Substitutions in a nanobody designed against prefoldin subunit 4

Target, prefoldin subunit 4 from Magnoliopsida: MQQGGGSESEVTWEDQQNINKFSRLNNRFHELEDEIRTAKETNDNLEDASNELILSDDDVIRFQIGEVFAHIPKEEVEGRLEQMKEENVEHLKKLEEEKDSIVAQMAELKKILYGKFKDSINLEDD

Starting nanobody, numbered sequentially along the chain: EVQLVESGGGLVQPGGSLRLSCVGSGRTFSIQRTGWYRQAPGQEPEFLARIYRSGIAFYADSVKGRFTISRDLAKSTVYLQMDYLKPEDTAVYYCNARIRETGEDAWGQGTQVTVSS

All structures and outcomes here are computed predictions, and none was measured in an assay.

1. Problem: Binder Thr28, in CDR1, has no stable contact with the target. Characterise the effect of p.Thr28Arg on binding. Solution: Favourable: predicted binding improves, and this candidate becomes the current lead. Arg28 finds no stable partner either, but the backbone of binder Phe67 hydrogen-bonds to target Arg62, binder Arg98 forms a salt bridge with target Asp48, and binder Glu101 escapes the like charge of target Glu41. The benefit seems indirect, perhaps from adding positive charge near an acidic surface.

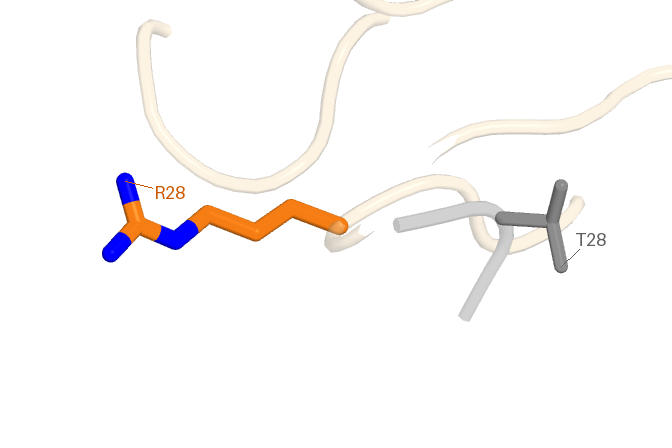
Close-up of p.Thr28Arg with the old binder laid onto the new pose, old side chain gray and new orange; target residues, blue in close-ups, are too distant to appear. Throughout, dashed lines are the polar contacts of just the one model drawn; some don't hold up in repeat predictions, and the text doesn't count them.

2. Problem: In CDR2, binder Gly55 shares a backbone hydrogen bond with target Gln64, and binder Phe58 rests against target Glu52, Leu53 and Ser56. Does p.Gly55Thr with p.Phe58Tyr improve binding? Solution: No, predicted binding is far worse, and the pair is dropped. The candidate cannot be placed reliably on the target. A branched residue might distort the backbone at position 55, but neither substitution can be blamed alone.

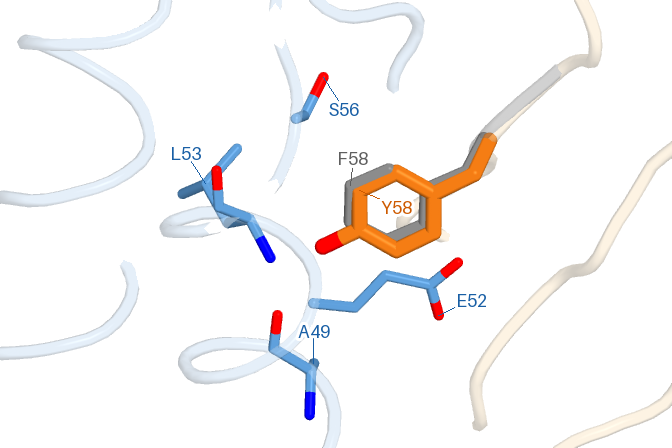
The p.Phe58Tyr substitution, laid onto the earlier pose beside target Ala49, Glu52, Leu53 and Ser56.

3. Problem: Binder Gln32, in CDR1, makes a backbone hydrogen bond to target Asn45. After p.Gln32Met, how well does this binder bind? Solution: It is predicted to bind better and becomes the current lead. Met32 only grazes target Asn45, but binder Arg27 gains a salt bridge with target Asp34, while binder Arg28 meets target Arg37 and pairs with target Glu41. Methionine may let the loop settle with its arginines against the helix.

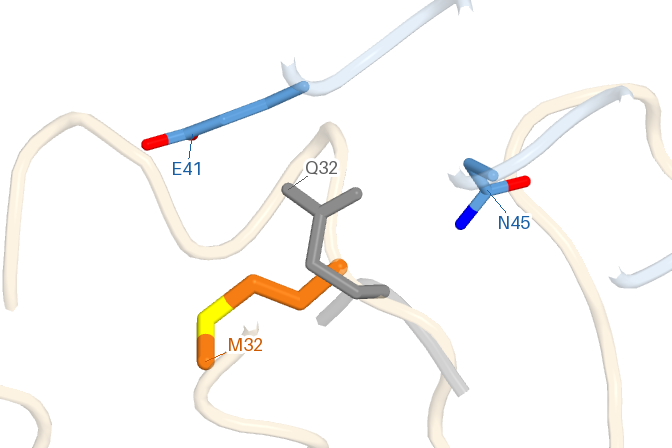
The p.Gln32Met substitution with target Glu41 and Asn45.

4. Problem: Binder Arg33, also in CDR1, lightly brushes target Asn45. Characterise the effect of p.Arg33Pro. Solution: Strongly unfavourable: predicted binding suffers badly, so Arg33 stays. Proline keeps the faint contact, but binder Arg28 loses its packing against target Arg37, as does binder Ile56 against target Val77. Arg33 may matter through loop shape or charge more than through direct contact.

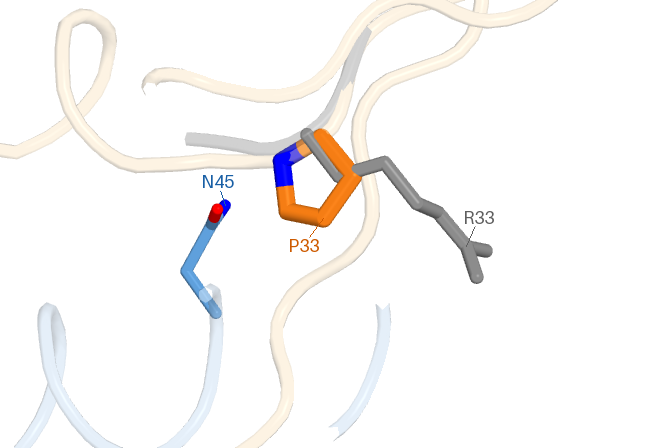
The p.Arg33Pro substitution with target Asn45.

5. Problem: Binder Tyr52, in CDR2, lies against target Asn45, Asp48, Ala49 and Glu52, hydrogen-bonding to the last. Does p.Tyr52Ile improve binding? Solution: No, it makes modelled binding far worse and is discarded. No dependable arrangement of the complex emerges. Isoleucine lacks both the broad ring and the hydroxyl, so it probably can neither cover this stretch of helix nor replace the hydrogen bond.

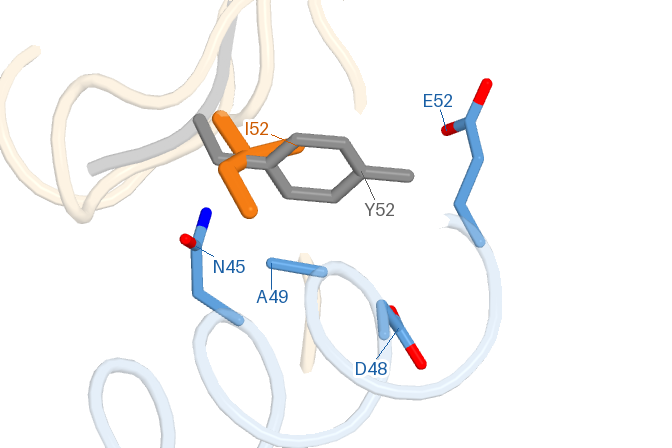
The p.Tyr52Ile substitution, laid onto the earlier pose beside target Asn45, Asp48, Ala49 and Glu52.

6. Problem: Binder Arg50, in CDR2, forms a salt bridge with target Glu52. After p.Arg50Gln, how well does this binder bind? Solution: Less well than before, by prediction, so the current lead stands. Gln50 still hydrogen-bonds to target Glu52, and binder Glu101 now sits near the like-charged target Asp44. A neutral amide is probably a poorer partner for the carboxylate than a positive arginine.

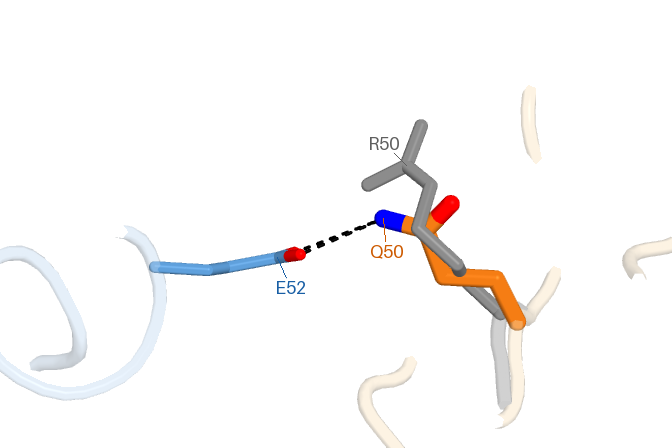
The p.Arg50Gln substitution with target Glu52.

7. Problem: In the current lead, Arg33 has only marginal contact with target Asn45. Characterise the effect of p.Arg33Tyr. Solution: Very unfavourable: computed binding falls sharply, and the candidate is set aside. Tyr33 holds no lasting contact. Binder Met32 reaches target Asp48, but binder Arg27 loses its salt bridge, and binder Arg28 and Ile31 lose packing against target Arg37 and Thr38, respectively. Binder Asp61 also nears the like charge of target Asp58. An aromatic ring apparently cannot replace arginine in keeping CDR1 seated.

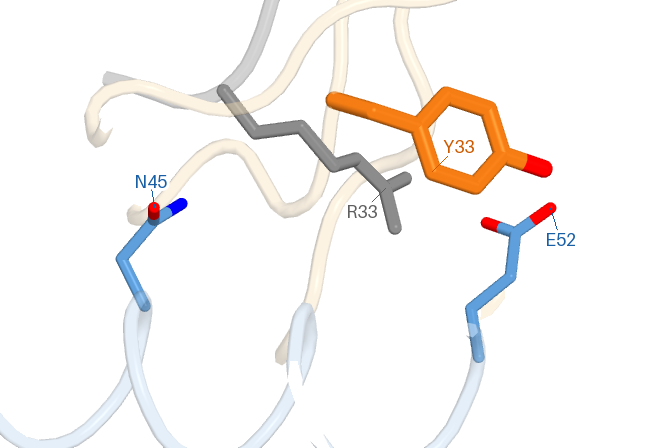
The p.Arg33Tyr substitution with target Asn45 and Glu52.

8. Problem: Serine offers a small polar side chain where binder Arg33 skims target Asn45. Does p.Arg33Ser improve binding? Solution: No, binding is predicted to be far worse, and the current lead is unchanged. The binder's position becomes uncertain, leaving no contacts to explain the loss. Polarity alone seems insufficient here.

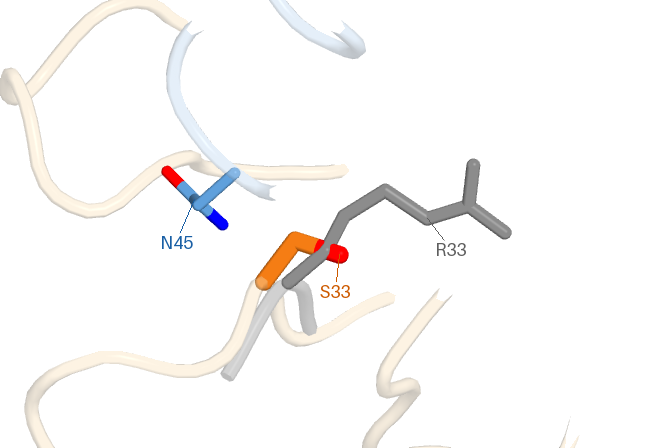
The p.Arg33Ser substitution with target Asn45.

9. Problem: Glycine removes the side chain of binder Arg33, a residue just within reach of target Asn45. After p.Arg33Gly, how well does this binder bind? Solution: It is expected to bind far less well, so arginine is retained. Again there is no trustworthy placement. Since rigid, aromatic, small and flexible replacements all fare badly, arginine itself probably matters, through its charge or its support of the binder's loops.

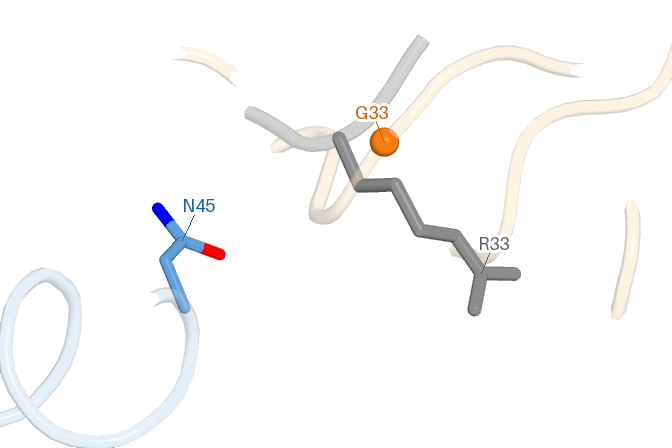
The p.Arg33Gly substitution with target Asn45.

10. Problem: Binder Arg28 lies against target Arg37, a like charge, hydrogen-bonds to target Thr38 and forms a salt bridge with target Glu41. Binder Ser54, in CDR2, brushes target Asn45, Leu46, Phe63, Gln64, Leu81 and Met84. Characterise the effect of p.Arg28Thr with p.Ser54Ile. Solution: Neutral: predicted binding is about the same, and neither substitution is kept. Thr28 has no stable partner and binder Arg27 loses its salt bridge, while Ile54 nestles among target Leu46, Phe63, Leu81 and Met84. A hydrophobic gain may offset a polar loss, though this candidate does not separate the two.

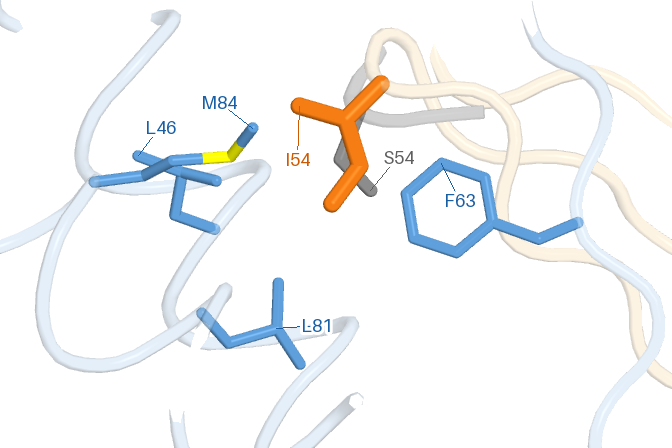
The p.Ser54Ile substitution with target Leu46, Phe63, Leu81 and Met84.

11. Problem: Binder Ile56, in CDR2, sits against target Ile61, Phe63 and Val77. Does p.Ile56Gln improve binding? Solution: No, modelled binding is much worse, so isoleucine stays. The complex cannot be predicted with confidence. The likely cost is putting an amide, which needs hydrogen-bond partners, among nonpolar side chains.

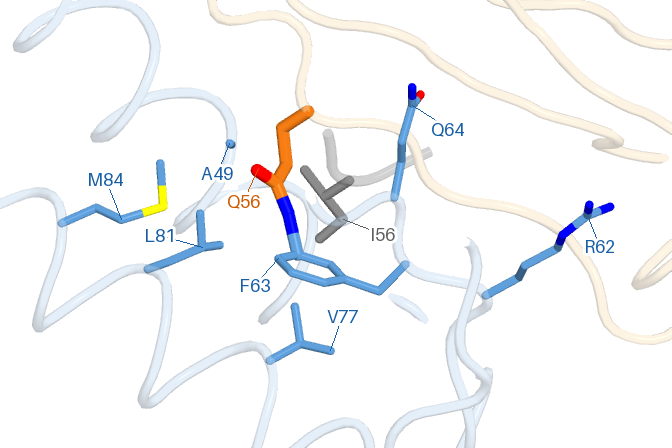
The p.Ile56Gln substitution with target Ala49, Arg62, Phe63, Gln64, Val77, Leu81 and Met84.

12. Problem: Binder Ile31, in CDR1, contacts target Thr38 and Glu41 and makes a backbone hydrogen bond to target Asn45. After p.Ile31Val, how well does this binder bind? Solution: About as well as before, by prediction, and the current lead keeps Ile31. The shorter valine loses target Thr38 but preserves the other two interactions, suggesting that the extra carbon contributes little.

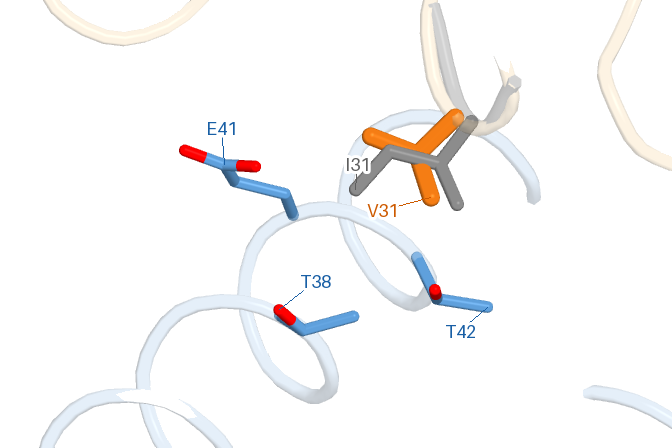
The p.Ile31Val substitution with target Thr38, Glu41 and Thr42.

13. Problem: Binder Gly55 pairs backbone to backbone with Gln64 in a target strand. Characterise the effect of p.Gly55Ser. Solution: Unfavourable: predicted binding suffers, and glycine remains. Ser55 keeps the hydrogen bond and adds packing against target Gln64, while binder Glu101 gains a salt bridge with target Arg37, so the contacts do not explain the decline. This position may need a backbone geometry that glycine adopts most easily, which would also fit the earlier threonine candidate.

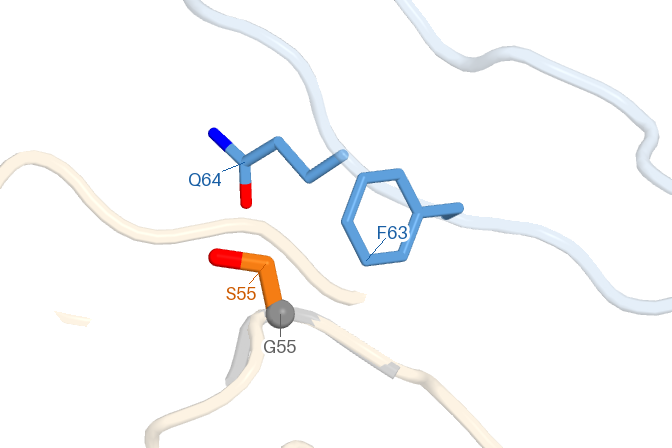
The p.Gly55Ser substitution with target Phe63 and Gln64.

14. Problem: In CDR2, binder Arg53 contacts target Thr42 and Asn45, with a backbone hydrogen bond to the latter, and binder Ala57 pairs with the backbone of target Arg62. Does p.Arg53Trp with p.Ala57Ile improve binding? Solution: Yes, predicted binding improves, and this candidate becomes the current lead. Both backbone bonds persist. Trp53 additionally reaches target Leu46, and Ile57 leans on target Arg62 and Phe69. Binder Ser54 settles against target Met84, although binder Thr68 loses a hydrogen bond to target Arg62. Greater burial of nonpolar surface is a plausible cause, with the credit belonging to the pair.

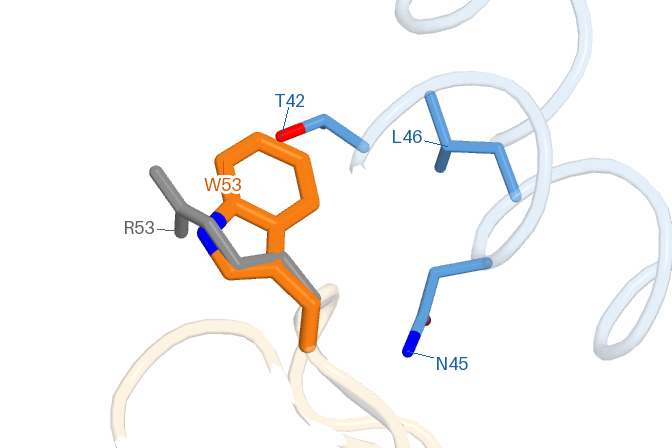
The p.Arg53Trp substitution with target Thr42, Asn45 and Leu46.

15. Problem: Binder Arg33 still grazes target Asn45, while binder Ile57 bonds to the backbone of target Arg62 and contacts target Arg62 and Phe69. After p.Arg33Phe with p.Ile57Val, how well does this binder bind? Solution: It is predicted to bind far less well, and both substitutions are dropped. No reliable binding geometry is found. Earlier results make the loss of Arg33 the likelier cause, but valine's share is not isolated.

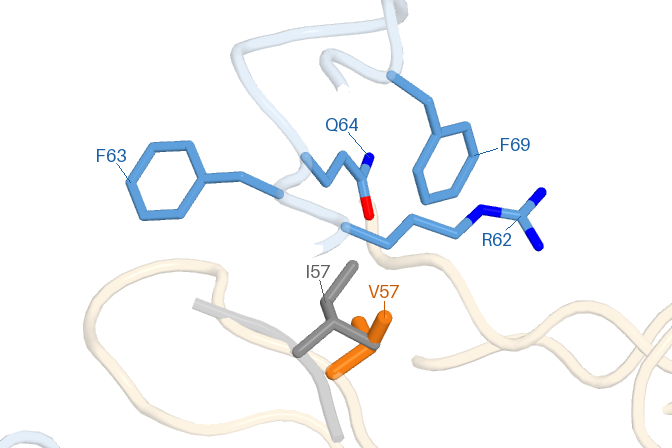
The p.Ile57Val substitution with target Arg62, Phe63, Gln64 and Phe69.

The best design carries p.Thr28Arg, p.Gln32Met, p.Arg53Trp and p.Ala57Ile: EVQLVESGGGLVQPGGSLRLSCVGSGRRFSIMRTGWYRQAPGQEPEFLARIYWSGIIFYADSVKGRFTISRDLAKSTVYLQMDYLKPEDTAVYYCNARIRETGEDAWGQGTQVTVSS

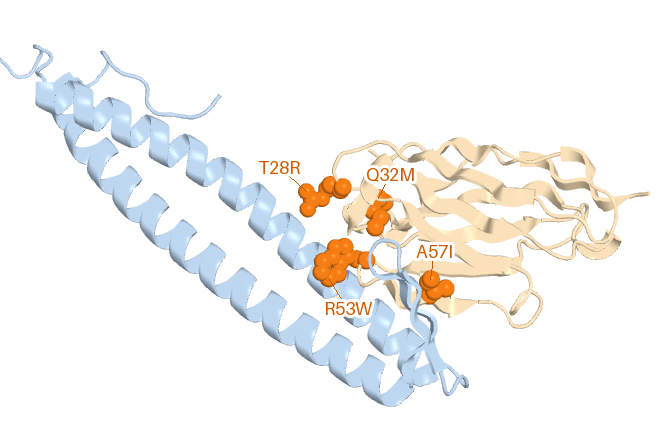
The whole final complex, target pale blue and binder pale orange, with side chains that differ from the start as orange spheres.

This design is predicted to bind far better than the starting nanobody, with moderate confidence in its interface.

Along the target's acidic helix, the predictions favor positive side chains: binder Arg27, Arg28 and Arg50 pair with target Asp34, Glu41 and Glu52, respectively. They also favor tyrosine at binder position 52, for packing and hydrogen bonding, and methionine at 32, apparently for an indirect effect on CDR1. Position 31 accepts isoleucine or valine.

At the target strand bearing Arg62 and Gln64, the predictions favor backbone pairing through binder positions 55 and 57, surrounded by nonpolar contacts. That means glycine at 55, a hydrophobic residue such as isoleucine at 56, and Trp53 together with Ile57. Isoleucine at 54 reaches the neighbouring hydrophobic patch, but its benefit alone is untested.

The binder changes to avoid, according to the predictions, are neutralising Arg50, trading Tyr52 for isoleucine, adding a side chain at 55, making 56 polar, and replacing Arg33, which appears important despite hardly meeting the target.